# Fitting a minibinder to a porin domain

The target is a porin domain-containing protein from Ectothiorhodospiraceae, or possibly one domain of it. The site lies mostly on β-strands and mixes hydrophobic patches with many acidic side chains.

Target sequence: MTALTLGLTTPLTAQAELEFNIGVFTDYIDHGESKSNNNAVVQGGMEYTLDTGLFLGVQMSTLGEDDDGEGQGQEVAPFIGYGFEVGETAFEFGYEYFYYSEIPGEKYEGEIFVAAEHGPLYGEVTYVTHAHDRDAEGDTVYLIGASHEFLPKTALFAEIGYDKPKEDDNATFWALGVTRSTQMGDISLTYASRNESDAQDLFVAGYSLSF

The binder has 75 residues, forming an opening loop, a helix and four strands.

Starting sequence: QIARLSRDGKGVQGAVQRVARRLSADDDDISSPSLSWTASDDETVVELRFRKGGEDRRLIVRRDPKTRSVWLTLR

Co-folded model of the target and the binder:
């Protein structure tokens, strides 16, 4: 009689990695425009990554006040996705859901993301599948960027993107920044804008930590 | 084995997180992290706790929505 006694090497046993971030920024800039009405923000998040490539987590940000002085609460963005490598290129795709606690008529927005990174280069495409404001469904953003460490612990980055809302005009946006990693945290200064009439030239300073 | 591509914050803040992670990839002795996020009508308080070099550390950030101010405390 032969007993099956394998030291079970089942691939179903996963190991996991937990990462955190926290930061303060003098503005919250996305697509070359302020999401915080030029108010300073606090951001934080966590990500849980399994060795299978599955990841999930949450990113959060304060917002600001609107032009009428009404507070806009928090952005809370849970996400789930899958990451993998092919050669030297890292890929990920998944879904991110944005909840806005105090923005009337725009309480949520859910989007698919697809991203890749190869050496100094990276890119992302996002597509809105679900939104409280139904006119936002179908909004698409394309972005590419690059970074380069030009001094010890100090890097430049540049981004250019294309914002393609379904129910509004398209726009090109960009950012250029420098970040320095120190024992006390990361400091950054970034310029960003977009090619619209009335676009701001935005300058944001940041202090952050990640683990 | 799994890719190191992490999901970052949105926009510029995400770009900064991405660059900072690449700069710091090899050099942390930080352990036991925990994050708390508390929001109310009066303030948002975010606290990151961690252990570094055998010491417990805290980074506490407060934001008051009425004054547009942010305070940072490291202990």
């Amino acid at each position: 009689m032969t007993a099956l006694t394998l030291g079970l090497t089942t691939p179903l046993t996963a190991q996991a990695e937990l990462e955190f971030n926290i930061g303060v920024f003098t503005d919250y800039i996305d697509h070359g425009e302020s999401k915080s009405n030029n108010n300073a923000v606090v951001q934080g998040g966590m990500e849980y990554t399994l060795d299978t490539g599955l990841f999930l987590g949450v990113q959060m940000s304060t917002l600001g006040e609107d032009d009428d002085g009404e507070g806009q609460g928090q952005e809370v963005a849970p996400f789930i996705g899958y990451g993998f490598e092919v050669g030297e290129t890292a890929f990920e795709f998944g879904y991110e859901y944005f909840y806005y606690s105090e923005i009337p008529g725009e309480k949520y927005e859910g989007e698919i993301f697809v991203a890749a990174e190869h050496g100094p280069l990276y890119g992302e495409v996002t597509y809105v599948t679900h939104a409280h404001d139904r006119d936002a469904e179908g909004d698409t953003v394309y972005l590419i960027g690059a970074s380069h460490e030009f001094l010890p612990k100090t890097a430049l980055f540049a981004e250019i993107g294309y914002d393609k809302p379904k129910e509004d005009d398209n726009a090109t946006f960009w950012a250029l920044g420098v970040t320095r990693s120190t024992q006390m945290g990361d400091i950054s200064l970034t310029y960003a804008s977009r090619n619209e009439s009335d676009a701001q030239d935005l300058f944001v300073a940041g202090y952050s930590l990640s683990f | 084995q799994i890719a190191r591509l992490s999901r970052d914050g949105k926009g510029v803040q995400g770009a900064v997180q991405r660059v900072a992670r690449r700069l710091s990839a090899d050099d942390d002795d930080i352990s036991s992290p925990s994050l708390s996020w508390t929001a109310s009508d009066d303030e948002t308080v975010v606290e990151l706790r961690f252990r570094k070099g055998g010491e417990d550390r805290r980074l506490i950030v407060r934001r008051d929505p009425k004054t547009r101010s942010v305070w940072l405390t490291l202990r």

Every structure and outcome here is a computational prediction, with nothing measured in an assay. Each mutant is built on and compared with the baseline, the best design so far. Mutations are always in the binder.

## 1. L5D + R68H

Problem: Loop residue L5 rests against target A90, F91 and A115, among others, and R68 on strand 4 meets target N39. What do aspartate and histidine do here?

Solution: The predicted effect is neutral, and the baseline stays. D5 gains a backbone hydrogen bond to target E92 but sits near the like charge of target E124, while H68 bonds to target E65. Gains and losses may cancel.

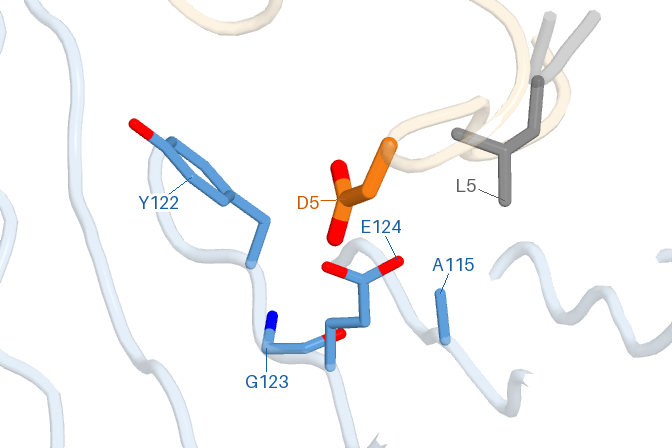
L5D near target A115, Y122 and E124, with the old side chain gray, the new one orange and target residues blue. Throughout, dashed lines are the polar contacts of just the one model drawn; a bond that most other predictions lack is treated as absent in the text.

## 2. Q17M + W37L

Problem: Helix residue Q17 hydrogen-bonds to target N21, and W37 on strand 1 covers target Q43, G44, M60 and S61. How do methionine and leucine compare?

Solution: Predicted affinity is about the same, so neither is kept. L37 has no steady contact, while M17 touches target N21, F25 and S208, perhaps compensating.

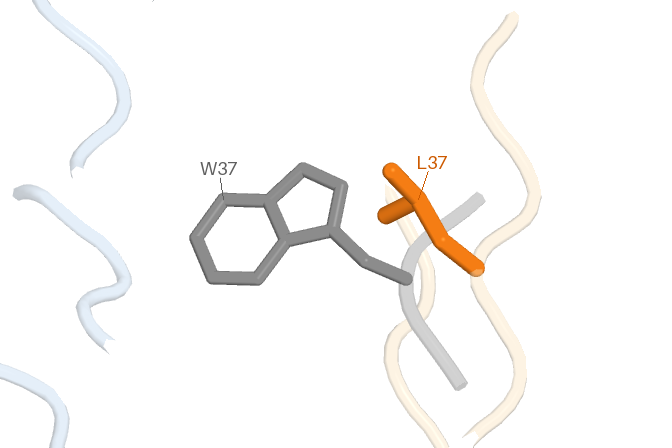
W37L, with no target residue near enough to draw.

## 3. A15K + L35S

Problem: Helix residue A15 touches target F157, and L35 on strand 1 lies against target F20 and G45. What if both become polar?

Solution: The pair is expected to reduce affinity, and no reliable binding pose emerges. Either mutation could spoil hydrophobic packing against a phenylalanine.

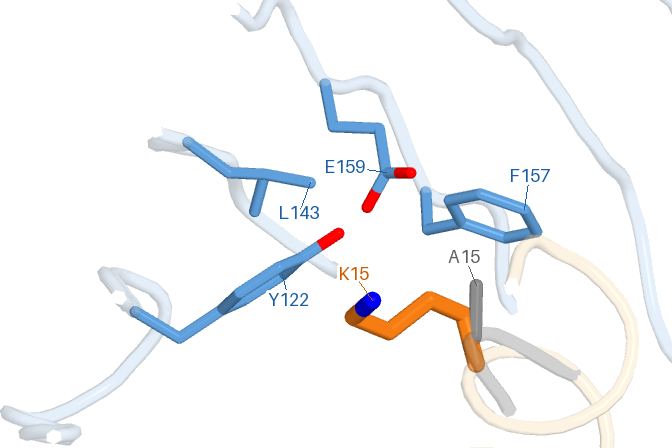
A15K beside target Y122, L143, F157 and E159.

## 4. Q17N + A20K

Problem: On the helix, Q17 bonds to target N21 and A20 touches target D186. What follows from a shorter amide and an added positive charge?

Solution: Little change in affinity is predicted, and the baseline stands. K20 forms a salt bridge with target D186, but N17 only grazes its neighbors and binder L23 and S24 lose contact with target S181, possibly offsetting the gain.

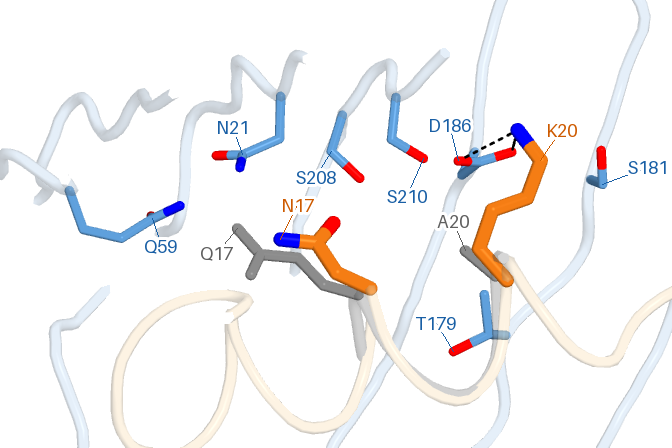
A20K and Q17N with target N21, S181 and D186.

## 5. R7V + R22Q

Problem: Loop residue R7 forms salt bridges with target E92, E96 and E124, and helix residue R22 forms one with target E117. What happens with uncharged replacements?

Solution: The predicted effect is strongly negative, with no dependable pose. Losing charge pairing with this acidic surface is the likely cause, though the two arginines' shares cannot be separated.

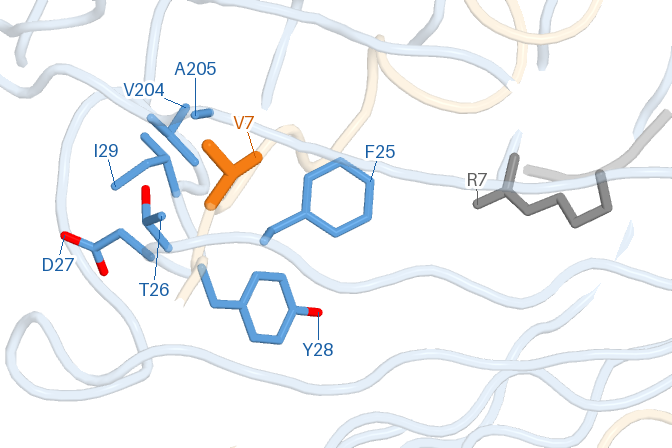
R7V overlaid on the baseline pose, with target F25, D27, Y28 and I29.

## 6. A3L + S24N

Problem: A3 in the opening loop touches target F84, and helix residue S24 hydrogen-bonds to target S181. How do larger side chains fare?

Solution: They are expected to enhance affinity, and this mutant becomes the baseline. L3 lies against target E85 and makes a backbone hydrogen bond to it. N24 bonds to both target S181 and D186, plausibly because an amide reaches farther than a hydroxyl. Binder R21 also picks up target E19, F20 and S210. Either mutation could be responsible.

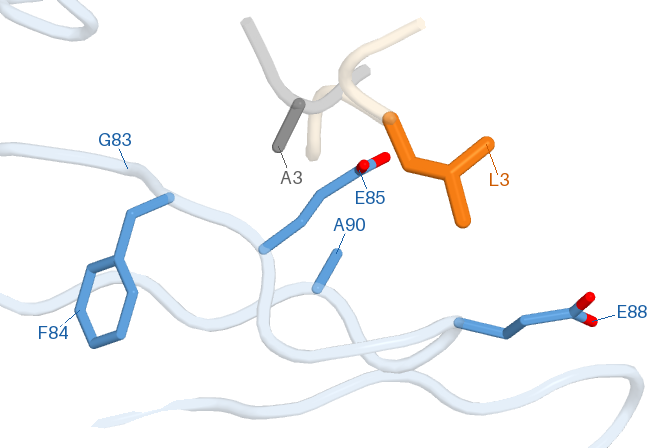
A3L near target F84, E85 and A90.

## 7. Q13I + R68K

Problem: Helix residue Q13 hydrogen-bonds to the target backbone at D27 and I29, while R68 bonds to target N39. What do isoleucine and lysine change?

Solution: This mutant is expected to reduce affinity sharply and cannot be placed with confidence. Isoleucine's side chain cannot hydrogen-bond, and position 68 accepted histidine earlier, so Q13I is the likelier cause.

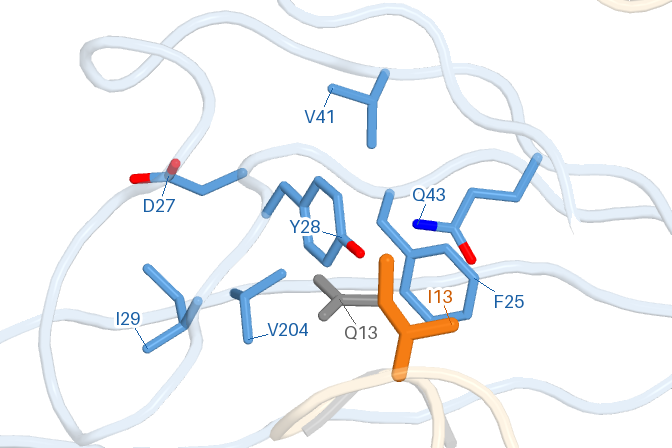
Q13I among target F25, D27, Y28, I29 and Q43.

## 8. V16F + S34K

Problem: Helix residue V16 sits among target F25, F157 and S188, while S34 on strand 1 just brushes target F20. What comes of adding a ring and a charge?

Solution: The predicted effect is negative, and the pose is uncertain. Phenylalanine may crowd a space suited to valine, although the lysine could also contribute.

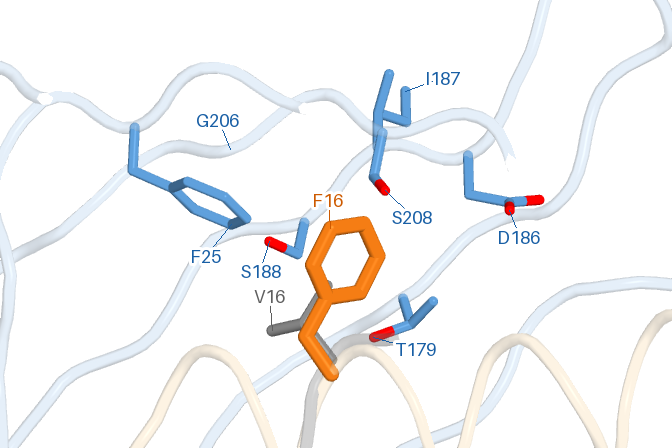
V16F with target F25, T179 and S188.

## 9. A20K + R21W

Problem: A20 touches target D186, and its helix neighbor R21 contacts target E19 and S210 and bonds to the backbone of target F20. How do lysine and tryptophan perform?

Solution: A large negative effect is predicted, without a settled pose. A20K was tolerated earlier, which points to the loss of R21's polar contacts. However, K20 might now compete with binder N24 for target D186.

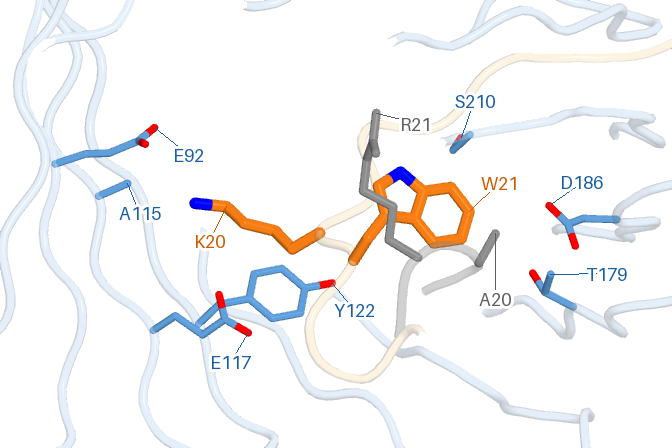
R21W and A20K overlaid on the baseline pose, with target E117, Y122, D186 and S210.

## 10. L3F + V19F + I30Q

Problem: L3 contacts target E85, helix residue V19 touches target F157 and T179, and I30 on strand 1 meets target F211. What do two rings and an amide bring?

Solution: Together they are expected to reduce affinity greatly. With no trustworthy pose, crowding at the helix and lost hydrophobic contact at position 30 are only guesses.

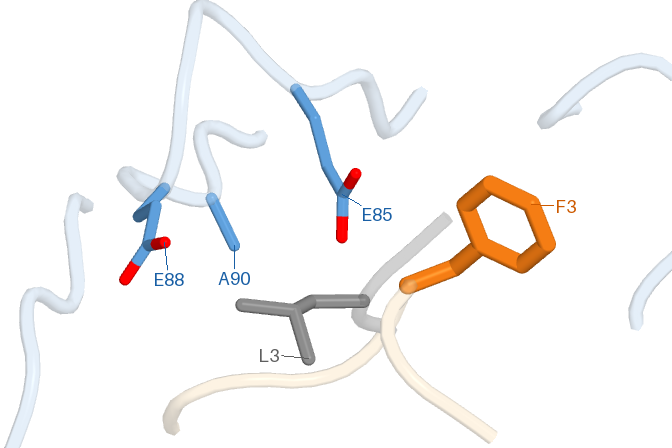
L3F overlaid on the baseline pose, with target E85, E88 and A90.

## 11. A15F + W37F

Problem: A15 faces target F157, and W37 spreads over the target strands around Q43 and M60. What if both become phenylalanine?

Solution: The predicted effect is strongly negative, leaving the binder's placement unclear. Position 37 tolerated leucine, whereas both mutants that enlarge A15 fall behind, suggesting that this part of the helix has little room.

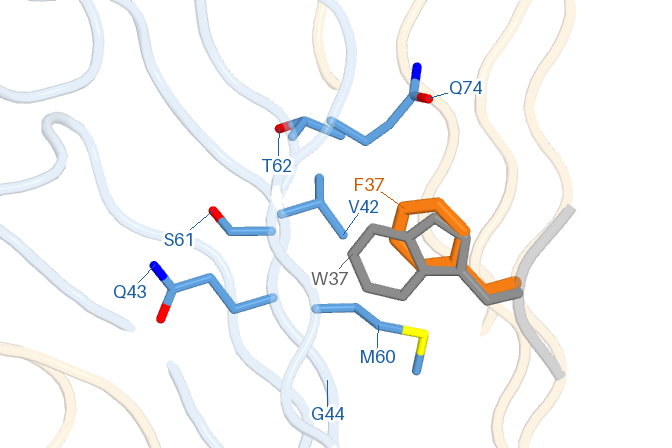
W37F beside target V42, Q43, M60 and S61.

## 12. V16L + Q17N + R21N

Problem: Along the helix, V16 touches target F25 and F157, Q17 meets target N21, and R21 reaches target E19 and F20. What results from enlarging the first and shortening the others?

Solution: The trio is expected to reduce affinity substantially, and no convincing pose appears. Q17N was tolerated before, so added bulk at 16 or lost reach at 21 seems more likely to blame.

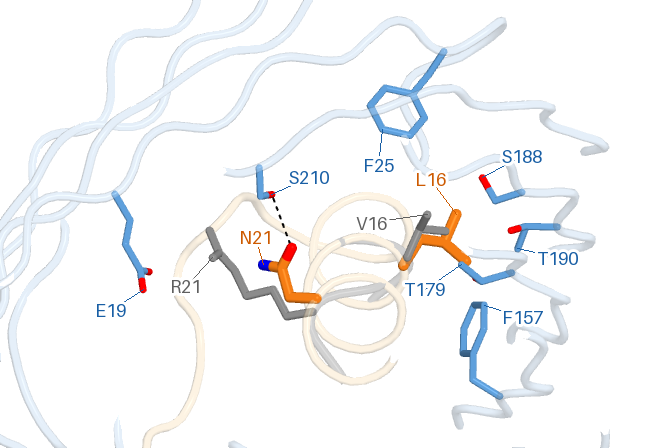
V16L and R21N with target E19, F25, F157 and S210.

## 13. I30V + L48F

Problem: I30 touches target F211, and L48 on strand 2 touches target I22 and F211. Does resizing these hydrophobic residues matter?

Solution: Expected affinity is essentially unchanged, and neither mutation is carried forward. V30 keeps its contact and F48 adds target F20 and L209, while some loop and helix contacts come and go. This patch seems to accept different nonpolar shapes.

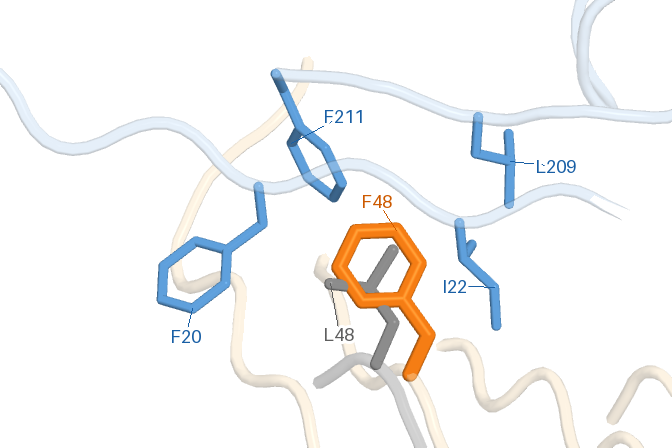
L48F among target F20, I22, L209 and F211.

## 14. S6N + G11I

Problem: In the opening loop, S6 hydrogen-bonds to target E19 and G11 skims target I29 and D30. How does the loop respond to asparagine and isoleucine?

Solution: The predicted effect is large and negative, with no reliable pose. Glycine may permit a turn into the helix that branched isoleucine resists, but S6N cannot be excluded.

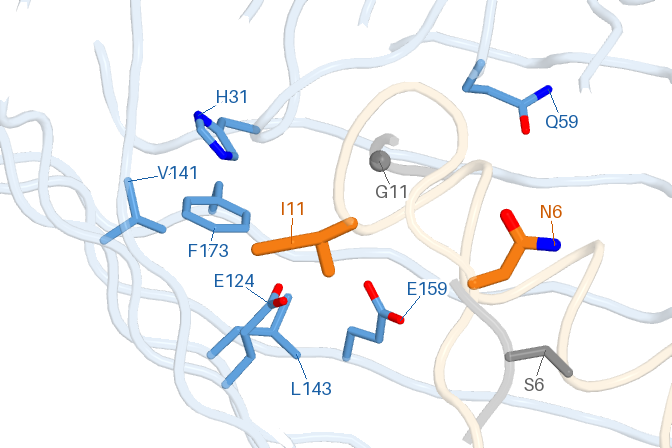
G11I and S6N with target H31, Q59, E124 and E159.

## 15. L3F + Q13E + L48Y

Problem: L3 meets target E85, Q13 bonds to the target backbone at D27 and I29, and L48 touches target I22 and F211. What do two aromatics and an acid do?

Solution: They are expected to reduce affinity markedly, and the pose is unresolved. Glutamate lacks glutamine's hydrogen-bond donor and adds negative charge near target D27, though either new ring could also interfere.

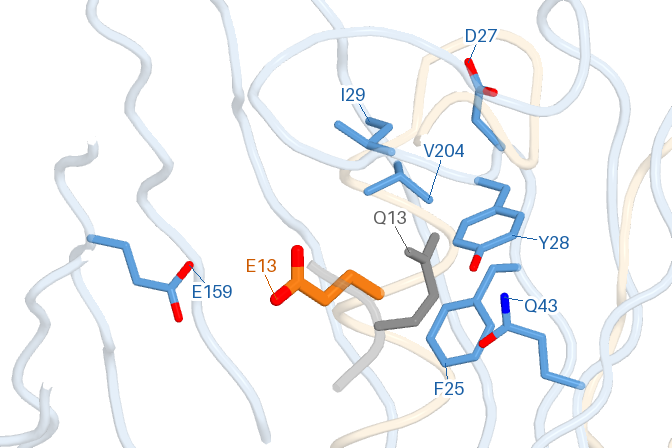
Q13E overlaid on the baseline pose, with target F25, D27, Y28 and I29.

## 16. R22E + L35V + V61M

Problem: R22 pairs with target E117, L35 lies on target F20, G44 and G45, and V61 on strand 3 touches target I22, V24 and V42. How does a charge reversal with two hydrophobic swaps turn out?

Solution: A strongly negative effect is predicted, with no credible pose. E22 would probably repel target E117, although the strand mutations may share the blame.

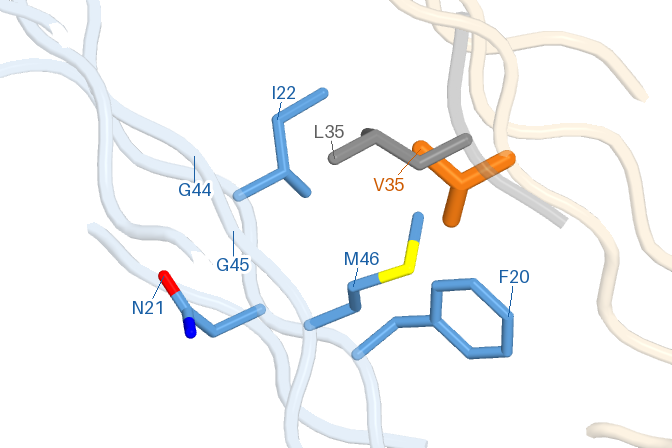
L35V near target F20, G44 and G45.

## 17. I2R + R4L + Q17M

Problem: In the opening loop, I2 touches target E85 and R4 forms salt bridges with target E17 and E47. On the helix, Q17 meets target N21. What happens with arginine, leucine and methionine in their places?

Solution: The predicted effect is positive, and all three join the baseline. R2 and L4 make only glancing contact, while M17 touches target N21, F25 and S208, and binder R63 gains a salt bridge with target E65. Methionine's flexible, nonpolar chain may help, but Q17M was neutral alongside W37L and has not been tried alone.

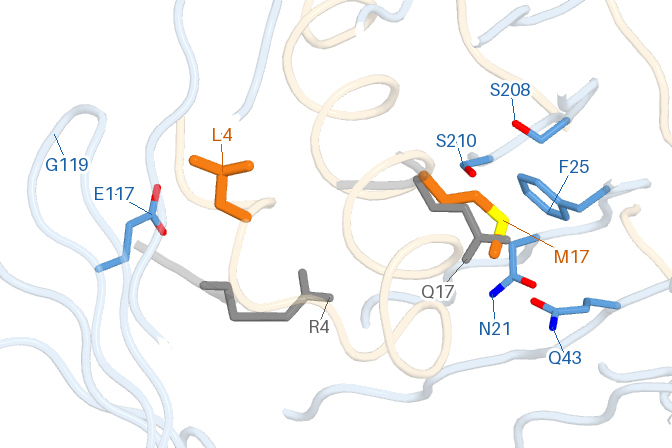
Q17M and R4L with target N21, F25, E117 and S208.

## 18. S32P + P33M

Problem: On strand 1, S32 has no steady partner and P33 rests on target F20 and F211. What if proline moves back one place and methionine follows it?

Solution: The change is expected to enhance affinity, and both mutations are kept. P32 takes over the two phenylalanines, M33 makes only light contact, and binder R21 gains a salt bridge with target E19. The shifted proline may seat the strand better, though the contacts do not fully explain the gain.

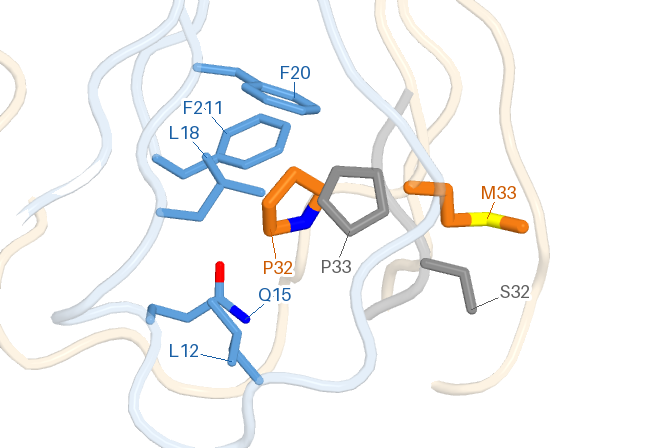
P33M and S32P with target L18, F20 and F211.

## The resulting design

The best design is mutant 18, which carries A3L + S24N, I2R + R4L + Q17M and S32P + P33M. Together these are expected to enhance affinity greatly over the start, and the interface is predicted with confidence.

Final sequence: QRLLLSRDGKGVQGAVMRVARRLNADDDDISPMSLSWTASDDETVVELRFRKGGEDRRLIVRRDPKTRSVWLTLR

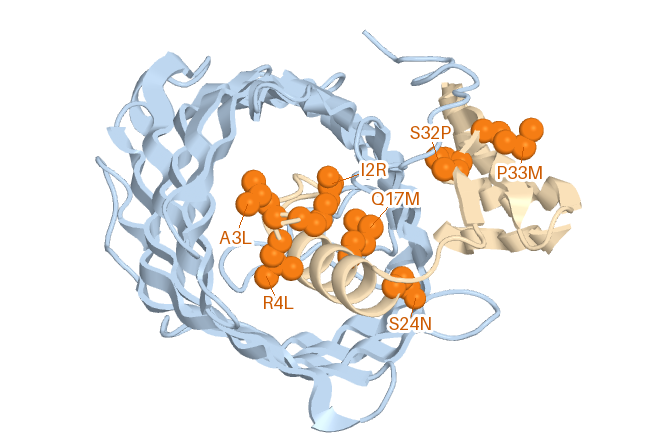
The whole final complex, with the target pale blue, the binder pale orange and side chains that differ from the start as orange spheres.

## What this target wants

The predictions favor positive residues facing the target's acids: binder R7 at target E92, E96 and E124, binder K10 at target D30 and E111, and binder R21 and R22 at target E19 and E117, respectively.

On the binder's helix, they favor compact nonpolar side chains at 15, 16 and 19 against target F157, and glutamine at 13 to bond with the target backbone. Methionine at 17 and asparagine at 24 also suit the modelled interface. On the binder's strands, hydrophobic residues at 30, 32, 35, 48 and 61 cover the patch formed by target F20, I22, V24 and F211, with some freedom of shape at 30 and 48.

The predictions disfavor mutants that remove the arginines at 7, 21 or 22, replace G11 or Q13, enlarge the helix's compact face, or put polar residues at 30 or 35. Because every mutant combines mutations, each of these position-level preferences remains an inference.